# Designing a minibinder against a Poribacteria endonuclease

A tryptophan on a target helix is the landmark of this site on an mRNA-degrading endonuclease from a Poribacteria bacterium. An asparagine, a leucine and an arginine share its helix, and nearby lie a tyrosine and several acidic side chains. The binder is a helical miniprotein of 94 residues. All structures and binding outcomes described here come from computation, not measurement.

Target sequence: MVSSTLYSGDYIPVRGDVVEINLDPQQGSEIRKRRPAVVVSSWNFNLRQNIAVVCPITRTVRGIAFEVPIPDGLPVDGVIRVDQVKSLDWGARGVKYLCYLPDEIIDIVSDKIEAIIWGE

Starting binder: NAFFEIADEFERAMSEGFRELRRFPPDDPKIIALRRRLFSAARKGHAEMSSRYARLKAAESAGDEEAIEEELEELREFVREMRREIEEILEEAQ

The two are predicted to dock like this:
């Protein structure tokens, strides 16, 4: 019930959502391979700016400090690459909601972004 | 413009709710449950607002001023209901 009713069809990315989106270079008009990513920017920002800040998810584990494992029980697996954070035009790239992360995982991702910015 | 003002009100209320819950012991099962309830409310709120934004855009494209006004009023009522839910959560935390 809750999971199906959280997705309307007029989807605007929400912080903590895992989405499927084209992550390739900003060519907007090209059909590219789609990859899972975590939305880290707020719903307000995403709506107003038509931009979303995302971290890709990959099954390739390097064992570095900026990888955050995806918890068991979600329809995606692998690690969140916080060091590969990027800004994308989500409308032009075709965003699709997959699931959402527990808030404690979202907090960890946010802390690592902060560490990247401040050098901590 | 009016939509964004109402959306900002919702975002501020949710932010304050999470901030206030941090004042309580984070390992208390009651506080954990209340935080989950607040998180669920935020997710429901964003989904509802996204749907209403789409309807508002459709009304604007059609030039339907009555539909625009109705959507904005319904959104204000929705945000009032969400604020009451946040207040109830915070009262229960006491």
């Amino acid at each position: 019930m809750v999971s199906s009713t959280l997705y309307s069809g007029d989807y605007i990315p929400v912080r903590g959502d895992v989405v499927e989106i084209n992550l390739d270079p900003q060519q907007g008009s090209e059909i590219r391979k789609r990859r899972p990513a975590v939305v880290v920017s707020s719903w307000n920002f995403n709506l107003r700016q038509n931009i979303a800040v995302v971290c890709p998810i990959t099954r390739t584990v390097r064992g570095i400090a900026f990888e955050v494992p995806i918890p068991d029980g979600l329809p995606v697996d692998g690690v969140i690459r916080v060091d590969q954070v990027k800004s994308l035009d989500w409308g032009a790239r075709g965003v699709k909601y997959l699931c959402y992360l527990p808030d404690e995982i979202i907090d960890i991702v946010s802390d690592k972004i902060e560490a990247i910015i401040w050098g901590e | 413009n009016a939509f964004f003002e109402i959306a900002d009100e919702f975002e501020r209320a949710m932010s304050e709710g999470f901030r206030e819950l941090r004042r309580f012991p984070p390992d208390d099962p009651k506080i954990i449950a209340l935080r989950r309830r607040l998180f669920s409310a935020a997710r429901k709120g964003h989904a509802e607002m996204s749907s209403r934004y789409a309807r508002l855009k459709a009304a604007e494209s059609a030039g339907d001023e009555e539909a625009i006004e109705e959507e904005l009023e319904e959104l204000r009522e929705f945000v009032r209901e969400m604020r009451r839910e946040i207040e109830e959560i915070l009262e229960e935390a006491q």

In the starting model, the binder's first helix lies against target Trp43, Asn44, Leu47 and Arg48. Its second runs from target Asp103 and Asp107, past Tyr100 and Asp17, to Trp43 and Asp10. Substitutions always refer to the binder, and each step is made on, and compared with, the best design so far.

1. A7S leaves predicted binding about where it was. On the first helix, binder Ala7 packs against target Trp43. Serine keeps that contact and adds a hydrogen bond to target Asn44. The gain may be offset by the cost of taking a hydroxyl out of water, and the starting design stays.

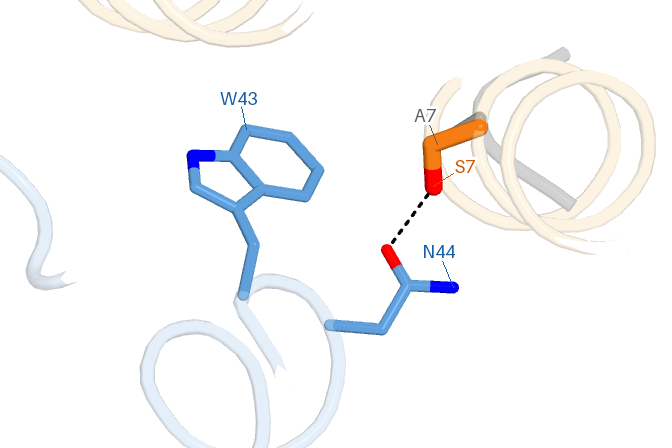
The A7S substitution beside target Trp43 and Asn44, with the old side chain in gray, the new one in orange and target residues in blue. Only one of the repeated predictions is pictured each time, with dashes for its possible hydrogen bonds; the text goes by what most predictions agree on, which may be fewer bonds.

2. A54P comes out far behind in the prediction and is dropped. Alanine and proline both rest against target Asp10, so the contacts do not explain the loss. The likely cause is the binder's second helix, where proline cannot donate the backbone hydrogen bond that helical geometry calls for.

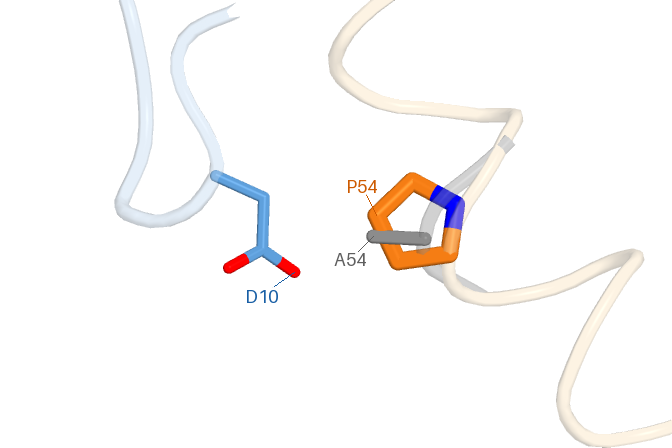
The A54P substitution next to target Asp10.

3. F4W/R43W is a much poorer predicted binder and is discarded. Binder Phe4 had packed against target Leu47 and Arg48, while binder Arg43 formed a salt bridge with target Asp17 and lay against Tyr100. The variant has no reliable docked arrangement. Added bulk and the lost charge are both plausible causes, but neither substitution can be blamed alone.

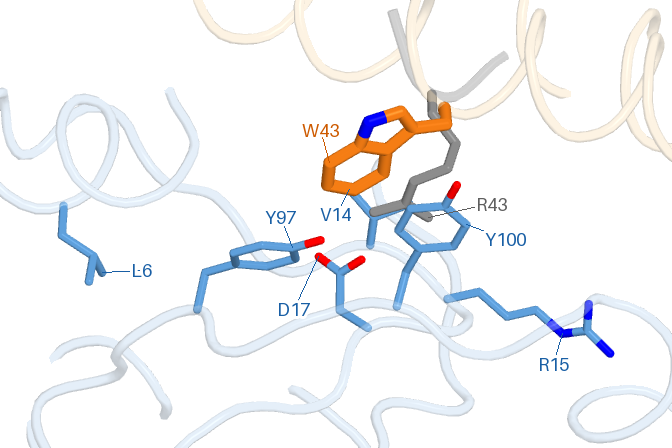
The R43W substitution with target Val14, Asp17, Tyr100 and their neighbors.

4. E11R is computed to be unfavorable and is not kept. Arginine packs against target Asn44 as the glutamate did, but the backbone hydrogen bond between binder Phe4 and target Arg48 disappears. A long, positive side chain may sit badly near a helix that already carries an arginine.

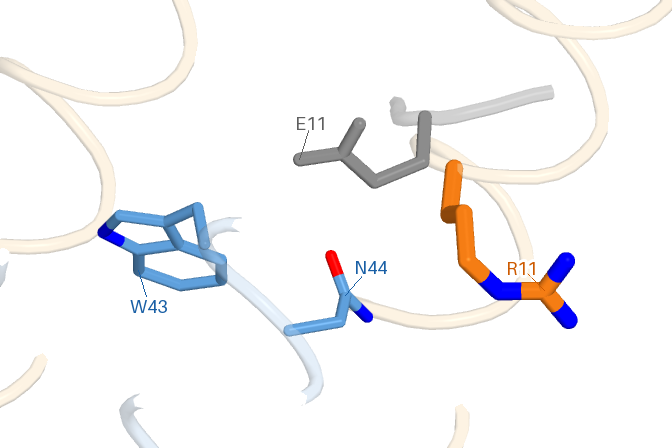
The E11R substitution near target Trp43 and Asn44.

5. A7S/H46Y/A47I comes out ahead in the prediction and becomes the best design so far. Binder Ser7 again hydrogen-bonds to target Asn44, and binder Glu11 gains a bond to that residue's backbone. On the second helix, Tyr46 takes over the histidine's packing against target Val14 and Trp43, while Ile47 reaches target Val2 and Tyr7 where alanine touched Leu6. Since A7S alone was neutral, fuller hydrophobic packing on the second helix is a reasonable explanation, though the contributions are not separated.

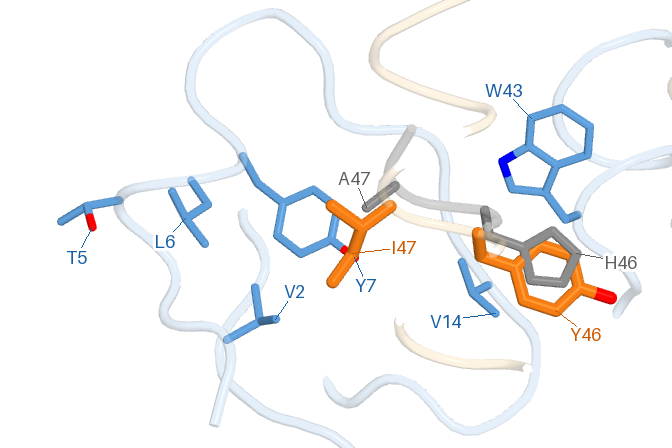
The H46Y and A47I substitutions with target Val2, Leu6, Tyr7, Val14 and Trp43.

6. Y46W/I47G falls far behind in the prediction, so both are set aside. Binder Trp46 still meets target Val14 and Trp43, but Gly47 gives up the contacts with target Val2 and Tyr7 and only grazes Leu6. Glycine tends to loosen a helix, and the larger ring may fit less well. Either could contribute.

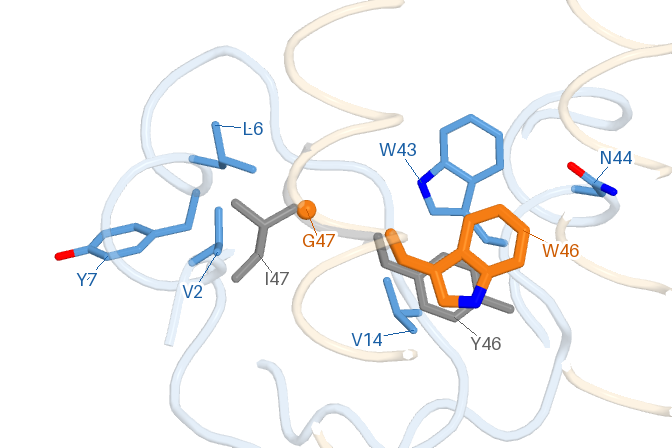
The Y46W and I47G substitutions with target Val2, Leu6, Tyr7, Val14 and Trp43.

7. S40E/Y46R/L75F makes a far poorer predicted binder and goes no further. The model cannot place it on the target with confidence. Of the replaced residues, only binder Tyr46 had steady target contacts, and a charged arginine would seem ill suited to its place against Val14 and Trp43. The new charge at position 40 or the extra bulk in the third helix could also matter.

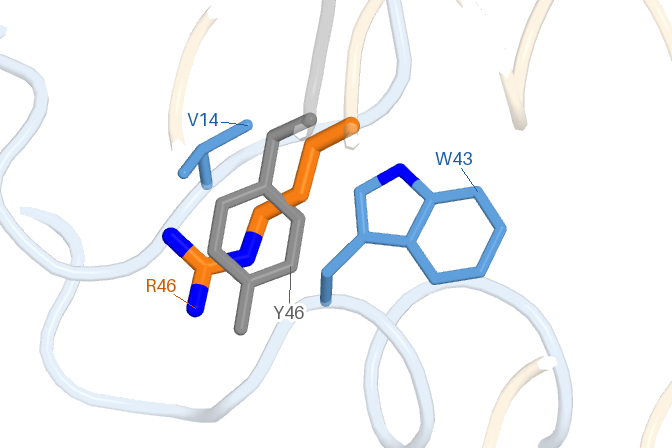
The Y46R substitution with target Val14 and Trp43.

8. F4E/R35N/F39N is computed to be strongly unfavorable and is rejected. Binder Glu4 stays against target Arg48 but leaves Leu47, and Asn35 loses the arginine's salt bridges to target Asp103 and Asp107. Binder Asn39 offers a hydrogen bond to Asp103 in place of the phenylalanine's packing on target Tyr100, Asp103 and Ile106. The whole binder shifts, and its Ser7 and Glu11 lose their bonds to target Asn44. Removing aromatic surface and charge pairing together probably leaves too little to hold it in place.

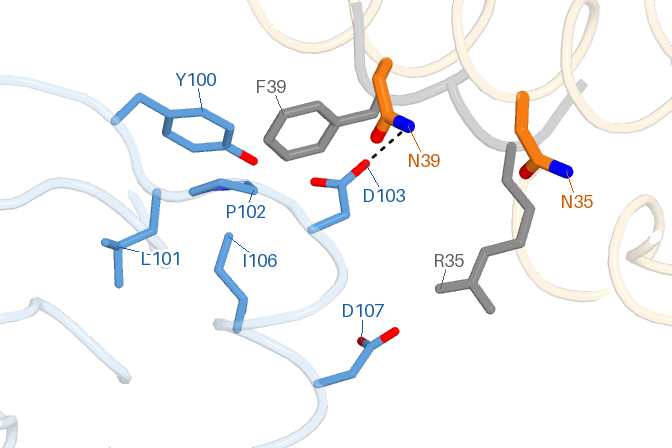
The F39N and R35N substitutions facing target Tyr100, Asp103, Ile106 and Asp107.

9. With D8Q/R43Y/A54Y, the design comes out well behind in the prediction, and none of the three is kept. Binder Asp8 had a hydrogen bond to target Asn44 and a salt bridge to Arg48, whereas glutamine just brushes Asn44. Binder Tyr43 packs on target Val14 and Tyr100 and hydrogen-bonds to Asp17, but cannot pair charges with it. Binder Tyr54 covers target Asp10 and Ile12. The extra aromatic contact apparently fails to repay the lost salt bridges, which also include binder Arg35 to target Asp107.

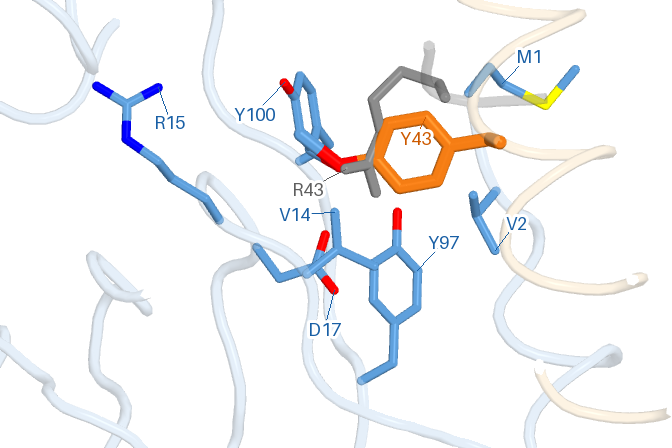
The R43Y substitution with target Val14, Asp17, Tyr100 and their neighbors.

10. S7A/E11Q/S15D is computed to be roughly neutral, and the best design so far stands. Binder Ala7 bonds to target Asn44 through the backbone alone. Binder Gln11 still packs on Asn44 but loses the glutamate's bonds to the backbone of target Trp43 and Asn44, and position 15 stays clear of the target. Those hydrogen bonds seem dispensable in this combination, which suggests that the trouble in step 4 was the arriving arginine more than the departing glutamate.

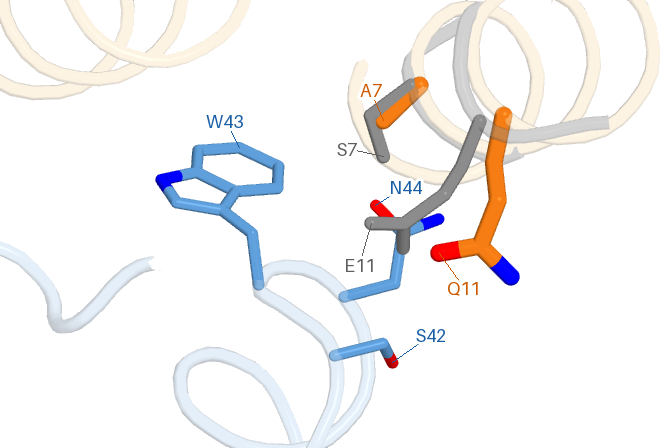
The E11Q and S7A substitutions beside target Ser42, Trp43 and Asn44.

11. F3A makes no clear difference to predicted binding and is not carried forward. Binder Phe3 lay against target Trp43, a contact that alanine cannot hold, and binder Phe4 also loses touch with target Leu47. However, binder Phe10 now packs on Trp43, Glu11 on target Ser42 and Ser50 on target Ile12. These contacts may compensate for the missing ring.

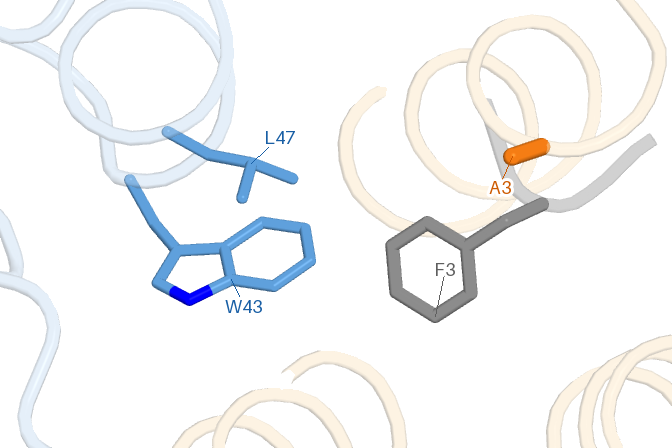
The F3A substitution with target Trp43 and Leu47.

12. R43L/S50I is a far poorer predicted binder and is abandoned. It has no dependable placement on the target. Leucine cannot reproduce binder Arg43's salt bridge to target Asp17, and isoleucine cannot make binder Ser50's hydrogen bond to target Trp43. Burying those target groups without polar partners could be costly, though the two effects cannot be told apart.

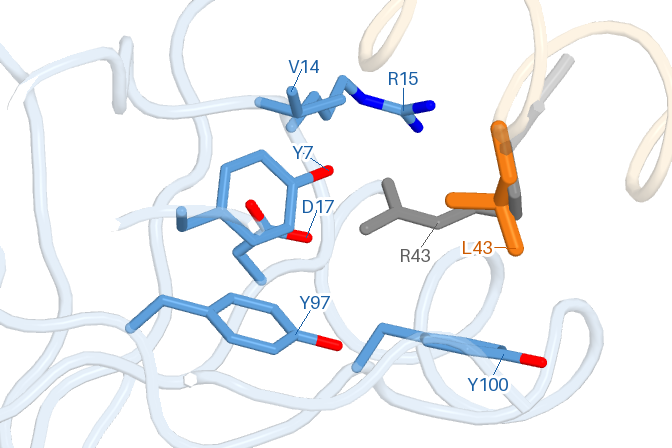
The R43L substitution laid onto the earlier design's pose, with target Val14, Asp17, Tyr100 and their neighbors.

13. F4Y comes out level in the prediction, so the phenylalanine stays. Binder Tyr4 packs on target Arg48 and makes a backbone hydrogen bond to it, but no longer touches Leu47. Binder Ser7 gains a bond to Arg48, while Ile47 loses target Tyr7. Either ring appears to serve at this position.

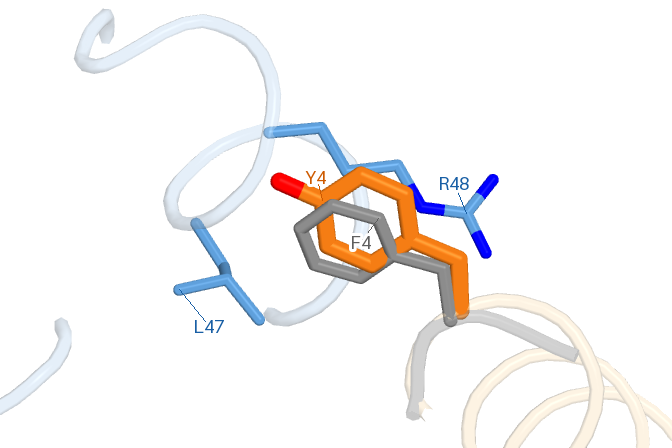
The F4Y substitution against target Leu47 and Arg48.

14. R35H comes out behind in the prediction and is dropped. Binder Arg35 spans target Asp103 and Asp107 with salt bridges. The shorter, mostly uncharged histidine packs on and hydrogen-bonds to Asp103 alone, and binder Phe39 loses target Ile106. As a lone substitution, this is good evidence that the acidic helix prefers a long, positive partner.

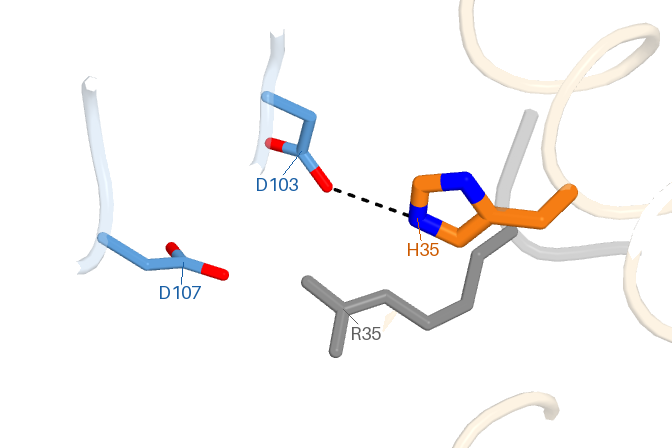
The R35H substitution facing target Asp103 and Asp107.

15. E11R/R22N/R36K is computed to be very unfavorable and is discarded. Binder Arg11 packs on target Asn44 without the glutamate's bonds to the target backbone. Binder Asn22 loses a salt bridge to target Asp107, and although Lys36 gains one to target Glu104, binder Arg35 lets go of Asp103. E11R was already a predicted setback alone, and poorer pairing with the acidic helix may add to it.

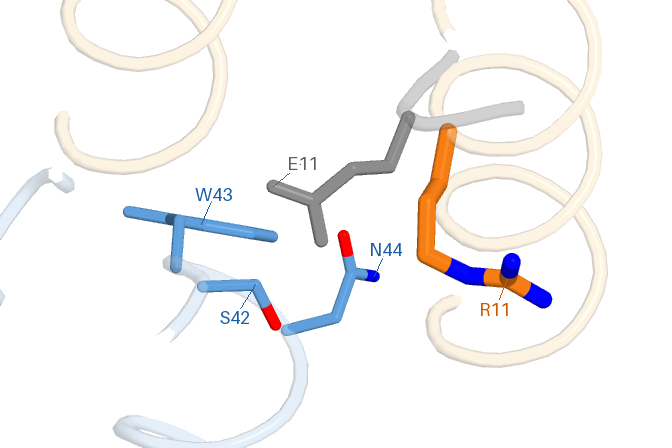
The E11R substitution near target Ser42, Trp43 and Asn44.

16. M14D/S40L is a better predicted binder and takes over as the best design so far. Binder position 14 has no steady target contact before or after. On the second helix, Leu40 now packs against target Tyr100, where serine made no lasting contact. The gain comes even though binder Arg35 loses target Asp103 and Ile47 loses target Tyr7. Leucine on the aromatic ring is the visible explanation, but an indirect effect of Asp14 cannot be excluded.

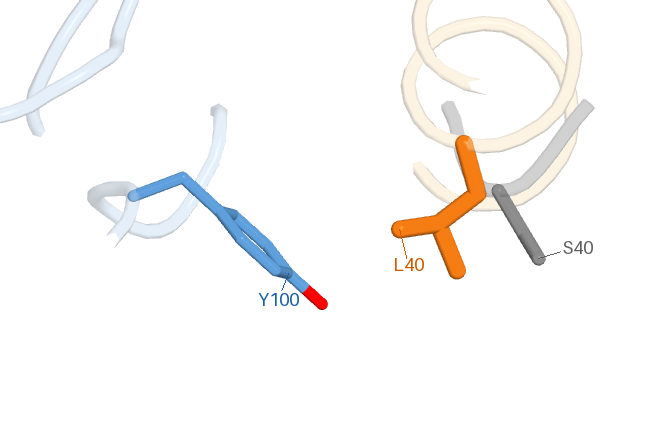
The S40L substitution beside target Tyr100.

17. F39Y is computed to be favorable and is kept. Binder Tyr39 retains the phenylalanine's packing on target Tyr100 and Asp103, adds Pro102 and hydrogen-bonds to the backbone of Leu101. Binder Arg43 gains packing on target Val14 and a bond to the backbone of Arg15, while losing its bond to Tyr97, and binder Glu11 loses its bond to the target Asn44 backbone. The added hydroxyl probably helps because it finds a partner at no cost to the ring's packing.

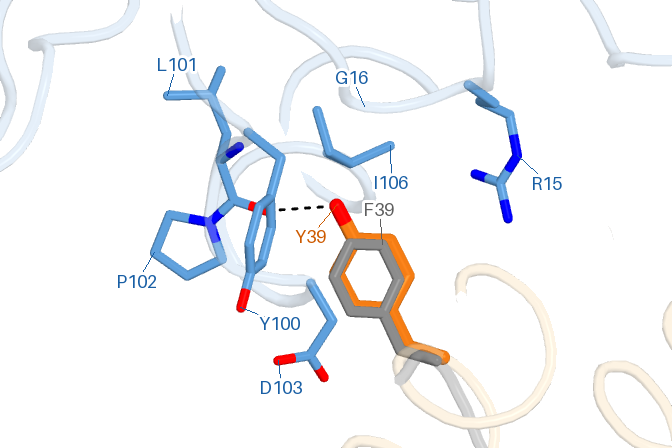
The F39Y substitution with target Tyr100, Leu101, Pro102, Asp103 and their neighbors.

The best design overall carries A7S/M14D/F39Y/S40L/H46Y/A47I. It is a far better predicted binder than the starting design, and its interface is modelled with confidence.

Final binder: NAFFEISDEFERADSEGFRELRRFPPDDPKIIALRRRLYLAARKGYIEMSSRYARLKAAESAGDEEAIEEELEELREFVREMRREIEEILEEAQ

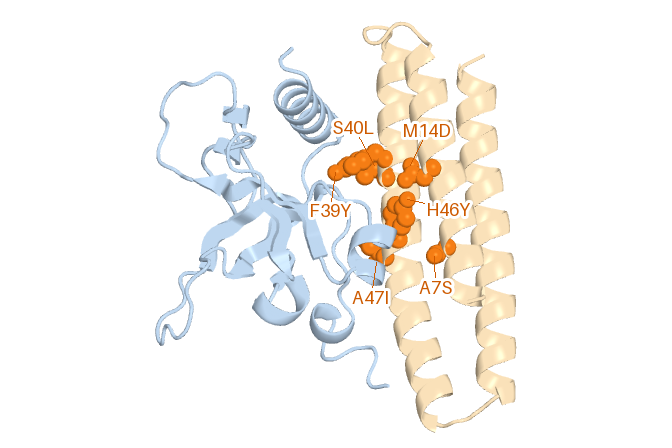
The final complex, with the target in pale blue, the binder in pale orange and side chains that differ from the start as orange spheres.

Around target Tyr100, the predictions favor tyrosine at binder position 39 and, with less direct evidence, leucine at 40. They favor keeping binder Arg43 opposite target Asp17: every variant lacking it fares far worse, though each carries other substitutions too. Target Asp103, Glu104 and Asp107 call for long, positive side chains. Arginine is preferred to histidine at binder position 35, although Arg22 and Arg36 make these salt bridges in the final model.

Around target Trp43, the favored design has tyrosine at binder position 46 and a small hydrogen-bonding serine at 50. Isoleucine at 47 arrives with a predicted gain but has no steady contact at the end. On the binder's first helix, phenylalanine or tyrosine at 4 and aspartate at 8 suit target Arg48, and glutamate at 11 suits Asn44, while positions 3 and 7 tolerate alanine. The predictions argue against arginine at 11, proline at 54, and combinations that strip away aromatic packing or leave the target's charges unpaired.